Nanobody side-chain swaps against ribosomal protein bS6

The target, small ribosomal subunit protein bS6 from a Eubacteriaceae bacterium: MKAYETIFVLTPTSEEARIKEYIERISEIITSGGGSITEVNEWGKKRLAYEIAKKYKEGYFVLITFTADAKVLQELTRVYGITEDVLRHIIVEKQS

The starting nanobody, numbered sequentially along the chain: QVQLQESGGGLVQAGGSLRLSCAASGRISSDADYAWFRQTPGKEREFVAAIWGGGDMTLYADSVKGRLTISRGNAKNTVSLQMNVLKPDDTAVYYCAAIEYIGGELYTYWGQGTQVTVSS

In silico complex, binder last:
């Protein structure tokens, strides 16, 4: 198990309930794979430096700090990649 | 082997400015994401800013919003952190991280850090 931080950006048009459902989905992937959630921070809507797909000037940012192994990271990356509401994501292995 | 080197740190009076740079050497994707973190003694590294591949989307921690700007540099695989209106609370070692995916695997590379000291 290693420590990670992920930030993902959802479309600004996502309803609050859908945002919560997605946060729960990401959290379940982590915990069901044997990891643990350290912190969930909803940073909310933030302005983007430029329009994504010439449509969005904002995104909804969520930061999650967690522990996980390689299998969890592969599943997170897969789920991020197939979810159309996820505009961008980043996962960083934290260094102690 | 990818190596990151931060530069541009130093001593500055409160209200002053510094520009940090981070250069990645070795084989790294041109689409790599970059982030800046900072750390004070006895605490965990805290997120400061990120810039996604393509150089167009950025994110800032609330504590630095409006004062710090992350951007892609003109040199290949280089990012910068422009730091304005610096406060003593910004005193920390600033670390650059680069993140890429190769064959679906996540790789995170860290630099050794550059000290920023803001005096009152």
């Amino acid at each position: 198990m290693k420590a990670y931080e992920t930030i993902f950006v959802l479309t600004p048009t996502s309803e609050e309930a859908r945002i919560k459902e997605y946060i729960e989905r990401i959290s379940e992937i982590i915990t069901s794979g044997g990891g643990s959630i350290t912190e969930v921070n909803e940073w909310g809507k933030k302005r983007l430096a430029y329009e994504i797909a010439k449509k969005y000037k904002e995104g909804y940012f969520v930061l999650i700090t967690f522990t996980a192994d390689a299998k969890v990271l592969q599943e997170l990356t897969r789920v991020y990649g197939i979810t159309e509401d996820v505009l961008r994501h980043i996962i960083v292995e934290k260094q102690s | 082997q990818v190596q990151l080197q931060e530069s541009g740190g130093g001593l500055v009076q409160a209200g002053g400015s510094l520009r940090l740079s981070c250069a990645a050497s070795g084989r790294i994707s041109s689409d790599a994401d970059y982030a800046w973190f900072r750390q004070t003694p006895g605490k965990e590294r805290e997120f400061v800013a990120a810039i996604w591949g393509g150089g167009d989307m950025t994110l800032y921690a609330d504590s630095v919003k409006g004062r710090l700007t992350i951007s892609r540099g003109n040199a290949k695989n280089t990012v910068s952190l422009q730091m304005n209106v610096l406060k003593p609370d910004d005193t920390a070692v600033y670390y650059c991280a680069a993140i890429e995916y190769i064959g679906g695997e996540l790789y995170t590379y860290w630099g050794q850090g550059t000290q920023v000291t803001v005096s009152s």

The site centred on the target's strand from Arg88 to Glu93, along with Ile7, Val9 and Phe61 in the same sheet, a loop around Tyr50 and a helix carrying Thr77. The nanobody met it with all three CDRs and several framework residues. Structures and binding effects alike were computed, and none was measured. Each candidate was built on and compared with the best design so far, called the template.

Candidate 1. The swap was Thr108 to Gly in CDR3, where threonine lay against the target's Glu93 and hydrogen-bonded to its backbone. The computed result was weaker binding. No reliable pose emerged, but glycine has no side chain to pack with and may also have loosened the loop.

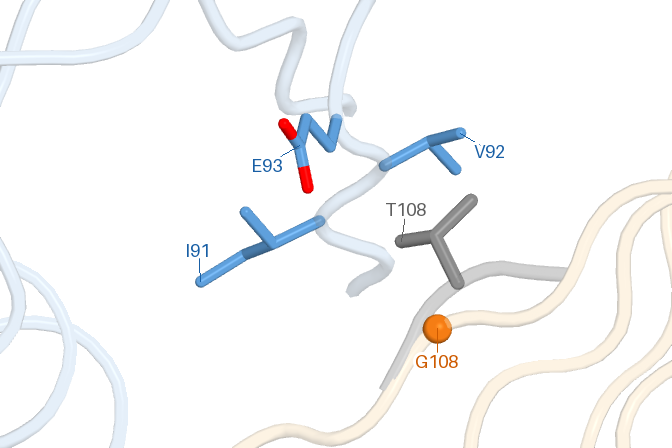
Thr108 to Gly near the target's Ile91, Val92 and Glu93, with the old side chain gray, the new residue orange and the target blue. Each close-up shows one of several predicted models, with close polar atoms joined by dashes; the discussion ignores those that don't recur across predictions.

Candidate 2. Asp56 to Asn changed a CDR2 residue resting on the target's Tyr50. Incorporating it was predicted to leave affinity about the same. Asparagine only grazed the target's Ala49 and Tyr50, suggesting that neither the charge nor the closer contact mattered much.

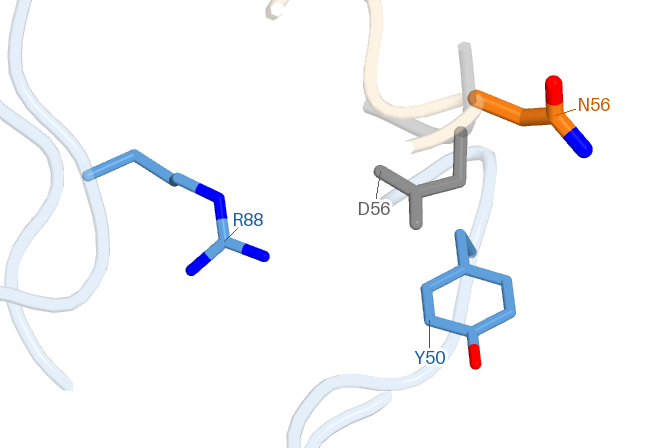
Asp56 to Asn, with the target's Tyr50 and Arg88.

Candidate 3. Asp56 to Met came with Tyr101 to Leu. The aspartate touched the target's Tyr50, while the CDR3 tyrosine packed against its Thr77 and hydrogen-bonded to His89. Introduced together, the swaps were a predicted setback. Methionine found no lasting contact, leucine kept only Thr77, and the binder's Arg45 lost its hydrogen bond to the target's Gln95. This candidate alone could not apportion the blame.

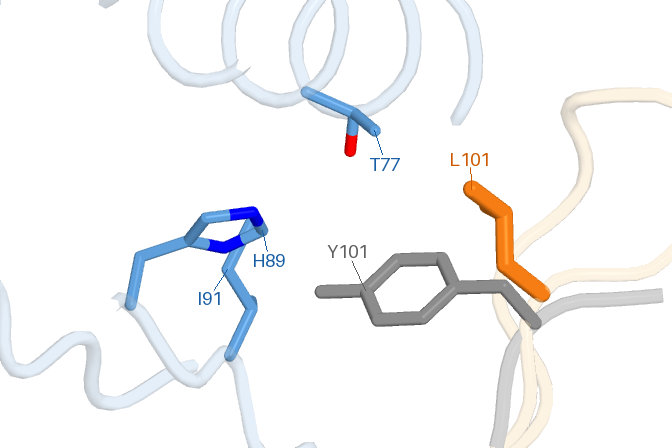
Tyr101 to Leu, with the target's Thr77, His89 and Ile91.

Candidate 4. Tyr101 to Trp replaced the same partner of the target's Thr77 and His89. Basically, predicted binding stayed put. Tryptophan lost the hydrogen bond but reached the target's Leu73 as well as Thr77, so extra packing may have compensated.

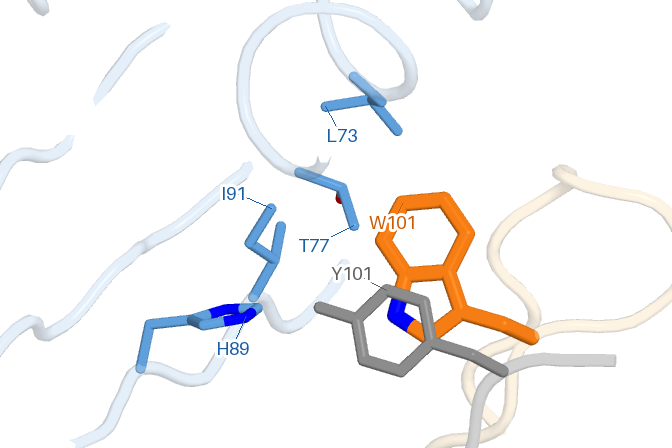
Tyr101 to Trp, with the target's Leu73, Thr77, His89 and Ile91.

Candidate 5. Trp52 to Leu was paired with Tyr101 to Met. The CDR2 tryptophan covered the target's Val9, Arg88, His89 and Ile90 and bonded to the His89 backbone, while the tyrosine contacted Thr77 and His89. Computed binding was essentially unaltered. Leucine retained Arg88 and Ile90, and methionine retained Thr77. Apparently neither hydrogen bond to His89 was indispensable.

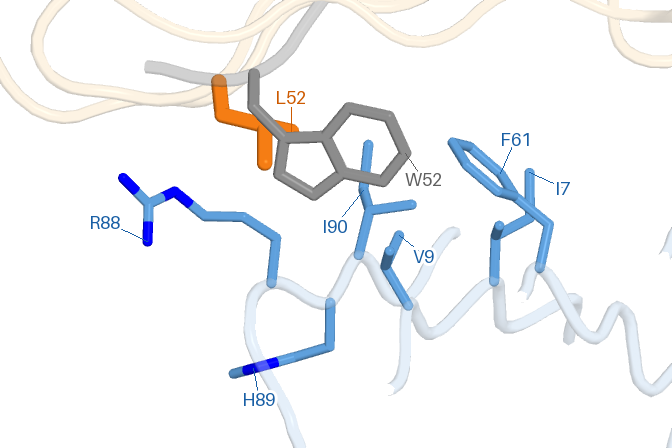
Trp52 to Leu, with target residues including Val9, Arg88, His89 and Ile90.

Candidate 6. Ile99 to His altered a CDR3 residue nestled against the target's Ile90 and Val92. This was predicted to reduce affinity sharply, and the model could not place the binder with confidence. A flat, polar ring was probably a poor partner for those two branched hydrocarbon side chains.

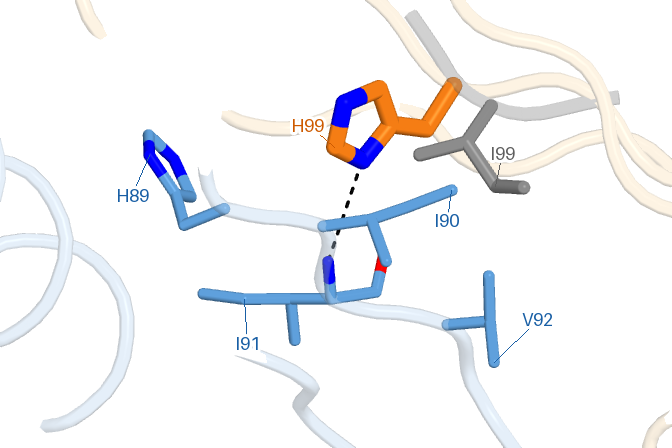
Ile99 to His, with the target's strand from His89 to Val92.

Candidate 7. Asp56 to Gly removed the side chain that leaned on the target's Tyr50. In this binder, it was modelled as a neutral change. Glycine merely brushed Tyr50, again suggesting that the aspartate contributed little.

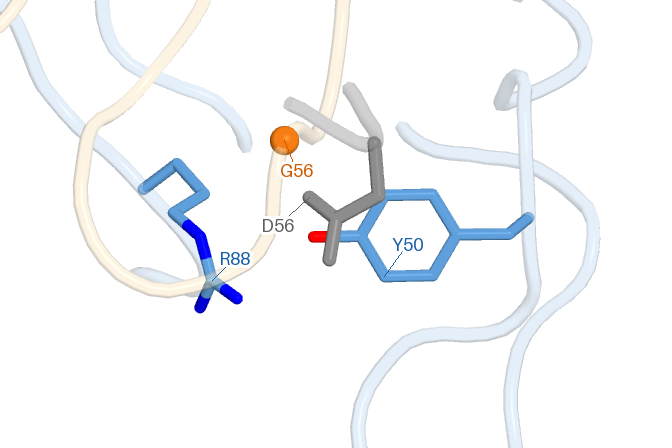
Asp56 to Gly, with the target's Tyr50 and Arg88.

Candidate 8. Tyr101 to Leu, now alone, replaced the ring contacting the target's Thr77 and His89. It pushed predicted binding downward and left the pose uncertain, so it could have accounted for candidate 3. Tryptophan, and methionine within a pair, had been tolerated without the hydrogen bond, so leucine's shorter, branched shape was the likelier problem.

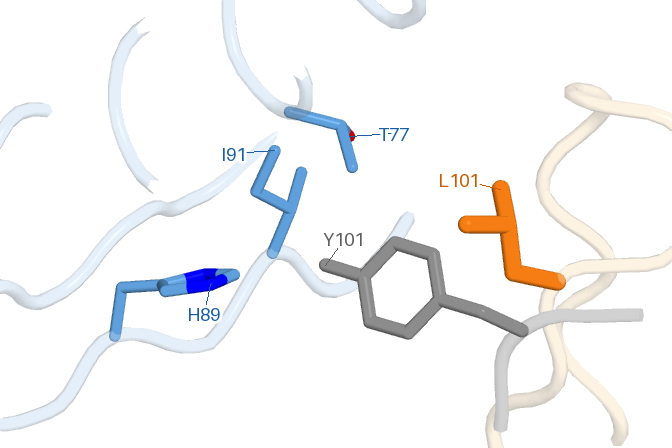
Tyr101 to Leu, with the target's Thr77, His89 and Ile91.

Candidate 9. Asp33 to Tyr enlarged a CDR1 residue that sat on the target's Ile90. Computed binding was weaker. Tyrosine kept that contact and bonded to the target's Ile91 backbone. The binder's Glu44 also gained a salt bridge to Lys94, and its Gly55 a backbone hydrogen bond to Tyr50. However, its Ile99 and Leu106 lost their packing on the target's Ile90 and Tyr4, respectively. The ring may have displaced more valuable hydrophobic contacts.

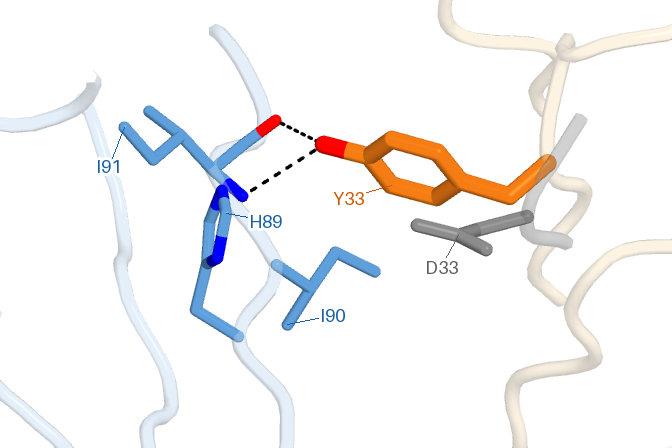
Asp33 to Tyr, with the target's His89, Ile90 and Ile91.

Candidate 10. Trp52 to Leu returned, with Met57 to Phe, both in CDR2. The tryptophan spanned the target's Val9 and Arg88 to Ile90, and the methionine touched its Leu48, Ile52 and Arg88. Incorporating both was predicted to boost affinity, and this became the template. Leucine held Arg88 and Ile90, while phenylalanine kept methionine's partners and added Val9. Elsewhere, the binder's Phe37 gained the target's Glu5, and its Tyr101 left Thr77. The new ring plausibly filled space that tryptophan had vacated, though neither swap was tested alone.

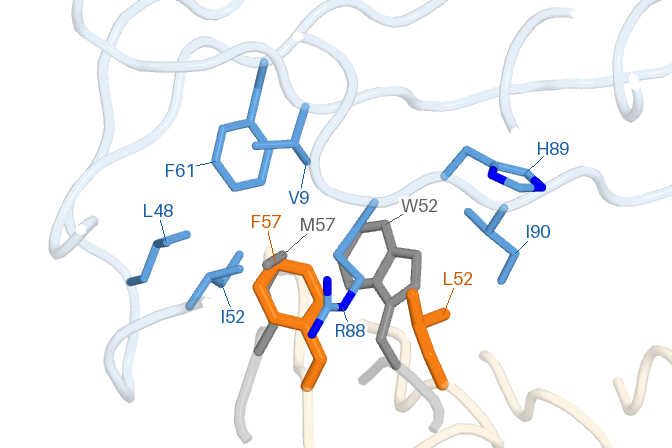
Met57 to Phe and Trp52 to Leu, with target residues including Val9, Leu48, Ile52, Arg88 and Ile90.

Candidate 11. Thr108 to Ile replaced the residue bonded to the target's Glu93 backbone. Introduced here, it was a large predicted setback, with no dependable pose. Isoleucine kept the branching but lacked the hydroxyl, which hinted that threonine's polar group mattered.

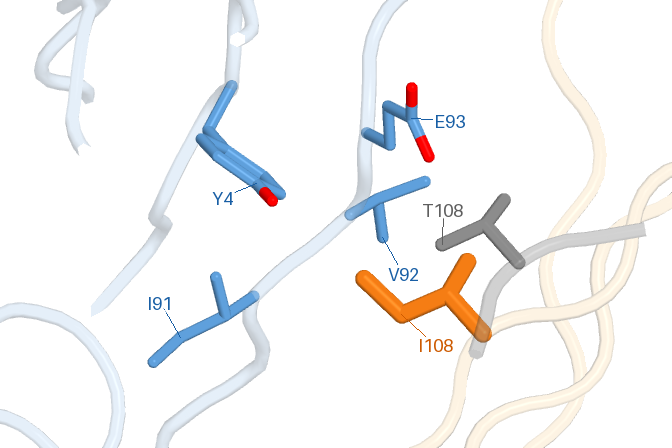
Thr108 to Ile, with the target's Tyr4, Ile91, Val92 and Glu93.

Candidate 12. Ala50 to Ser added a hydroxyl to a CDR2 residue in faint contact with the target's Ile90. Predicted binding fell steeply. Serine touched Ile90 just as lightly. The binder's Tyr101 regained the target's Thr77, but its Asp33 lost Ile90 and its Phe37 lost Glu5. A hydroxyl in hydrophobic surroundings may have been costly, although these shifts hardly explained so large a drop.

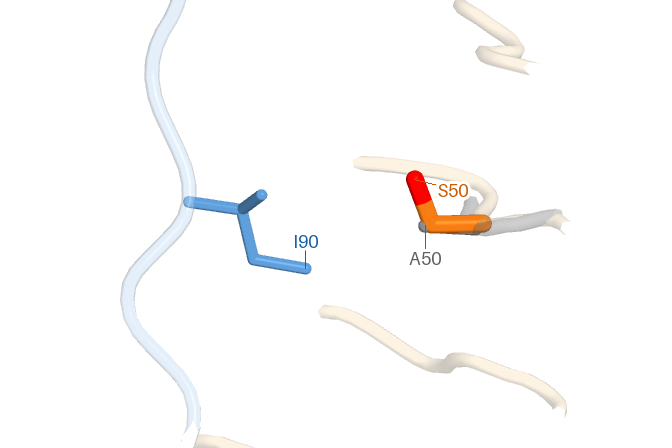
Ala50 to Ser, with the target's Ile90.

Candidate 13. Asp33 to Glu lengthened the acid lying against the target's Ile90. The computation gave weaker binding. Glutamate only skimmed the target's His89 and Ile90. The binder's Asp56 gained a salt bridge to Arg88, while its Phe37 lost contact with Glu5. As with tyrosine, the spot seemed to lack room for a larger residue.

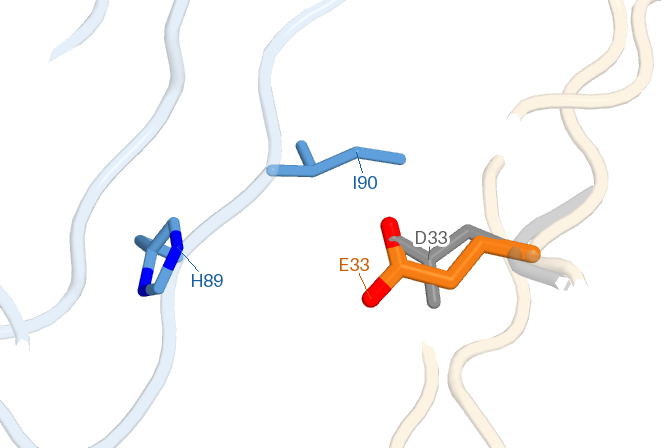
Asp33 to Glu, with the target's His89 and Ile90.

Candidate 14. Thr108 to Glu put an acid where threonine had packed on the target's Glu93 and bonded to its backbone. Incorporating it was predicted to cut affinity severely, and no trustworthy pose was found. Charge repulsion may have compounded the loss of the hydroxyl.

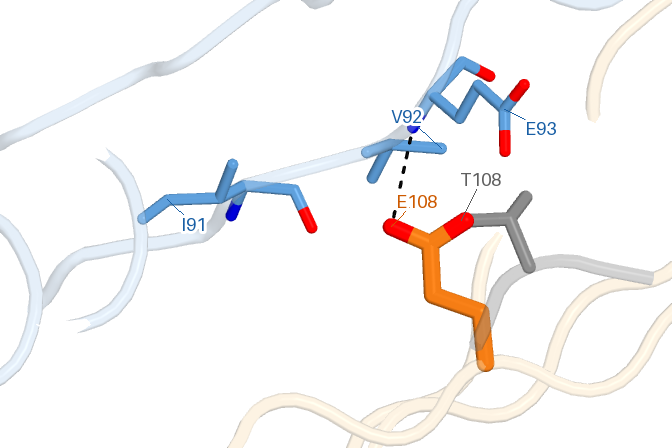
Thr108 to Glu, with the target's Ile91, Val92 and Glu93.

Candidate 15. Gly104 to Tyr added a ring where CDR3 just brushed the target's Gln74. It was a predicted step backward. Tyrosine packed against Gln74, but the binder's Asp33 and Phe37 lost the target's Ile90 and Glu5, respectively. The extra bulk, or the loss of glycine's flexibility, may have shifted the binder.

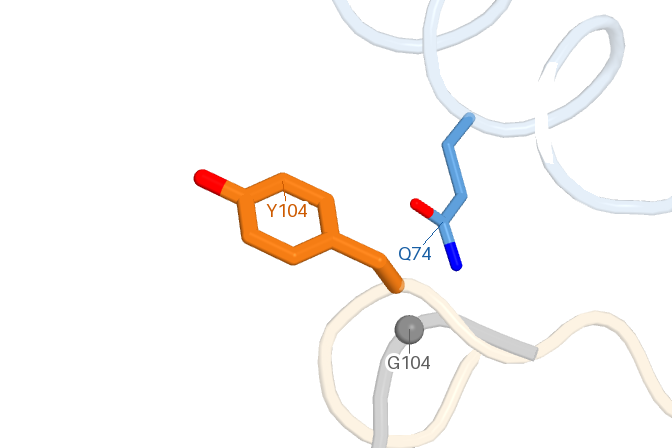
Gly104 to Tyr, with the target's Gln74.

Candidate 16. Gly54 to Glu changed a CDR2 position that had no consistent contact with the target. Basically, it pushed predicted binding upward, and the candidate became the template. Glutamate lay against the target's Arg88 and formed a salt bridge with it, probably adding an attraction without sacrificing an existing contact.

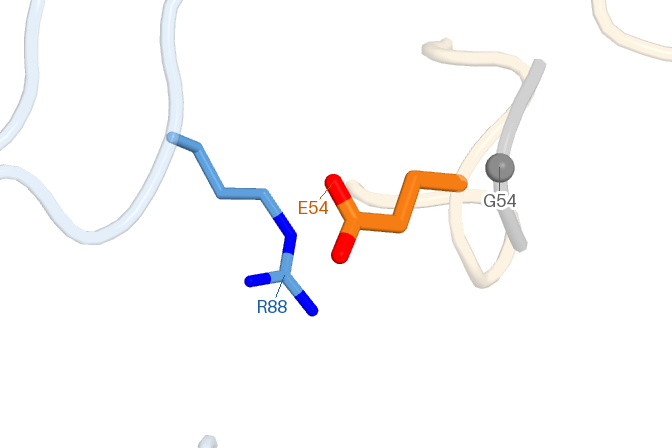
Gly54 to Glu, with the target's Arg88.

Candidate 17. Leu59 to Met changed a CDR2 residue that by then packed on the target's Ile7 and Phe61. Computed binding was tighter, making this the template. Methionine kept both partners and added the target's His89 and Ile90. Its longer, flexible chain likely reached across the sheet better than leucine's.

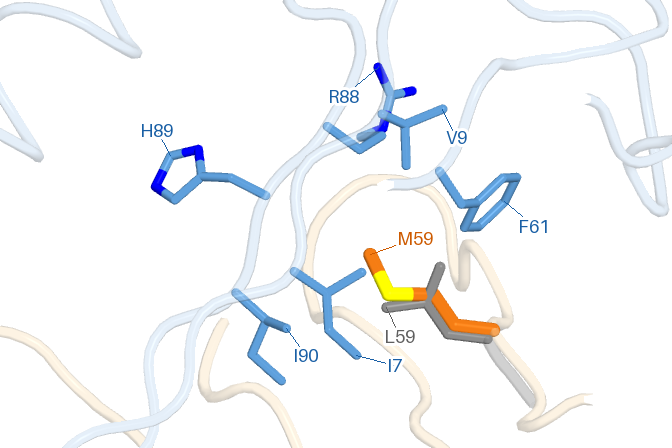
Leu59 to Met, with target residues including Ile7, Phe61, His89 and Ile90.

Candidate 18. Thr108 to Arg placed a positive charge where threonine contacted the target's Glu93 and its backbone. This was predicted to reduce affinity greatly, leaving the pose unresolved. Even a complementary charge failed to substitute, so the position seemed to need threonine's compact shape and hydroxyl.

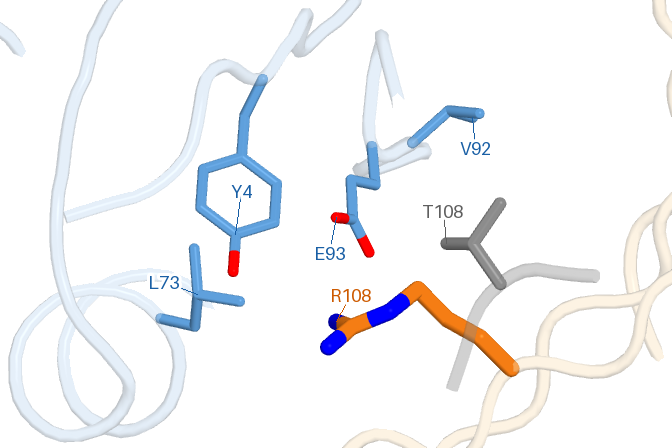
Thr108 to Arg, with the target's Tyr4, Leu73, Val92 and Glu93.

Candidate 19. Ile99 to Trp enlarged the residue packed against the target's Ile90 and Val92. Introduced into this binder, it was a major predicted setback, without a credible pose. Together with the histidine result, this suggested that rings fitted poorly here, even a largely hydrophobic one.

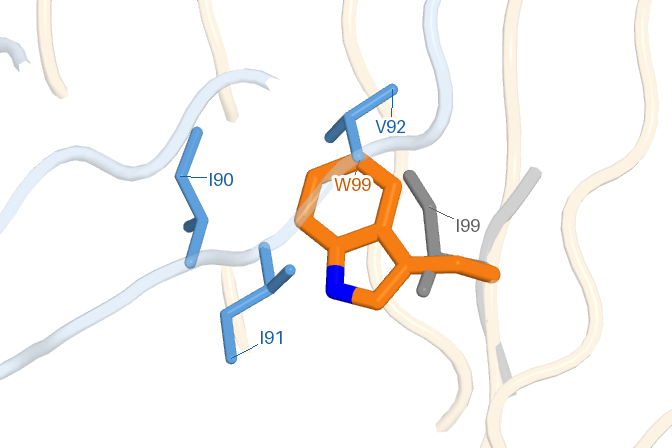
Ile99 to Trp, with the target's Ile90, Ile91 and Val92.

The best design was candidate 17, carrying Trp52 to Leu, Gly54 to Glu, Met57 to Phe and Leu59 to Met. It was predicted to bind far better than the start, with a confidently modelled interface.

Its sequence: QVQLQESGGGLVQAGGSLRLSCAASGRISSDADYAWFRQTPGKEREFVAAILGEGDFTMYADSVKGRLTISRGNAKNTVSLQMNVLKPDDTAVYYCAAIEYIGGELYTYWGQGTQVTVSS

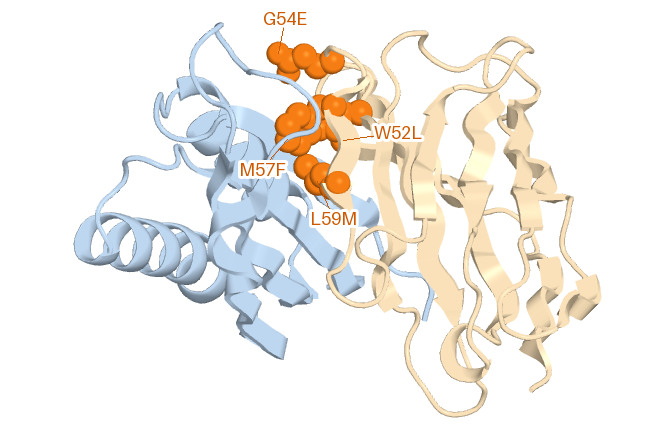
The whole final complex, with the target pale blue, the binder pale orange and the changed side chains as orange spheres.

The predictions favored close hydrophobic coverage of this target's sheet. In the binder, that meant Leu52 with Phe57 over the patch around the target's Val9, Leu48 and Arg88, a flexible Met59 spanning Ile7 to Ile90, and an aliphatic Ile99 against Ile90 and Val92. The favored polar partners were Glu54 for the target's Arg88 and Thr108 for its Glu93 backbone. The binder's Phe37, Arg45, Phe47, Asp62, Leu106 and Trp110 also contributed contacts but were never varied, whereas its position 56 tolerated asparagine or glycine.

The predictions argued against replacing the binder's Thr108, putting a ring at 99, adding a hydroxyl at 50, using leucine at 101, or adding bulk at 33 or 104. New contacts tended to be favored only when the existing packing around the target's Ile90 survived.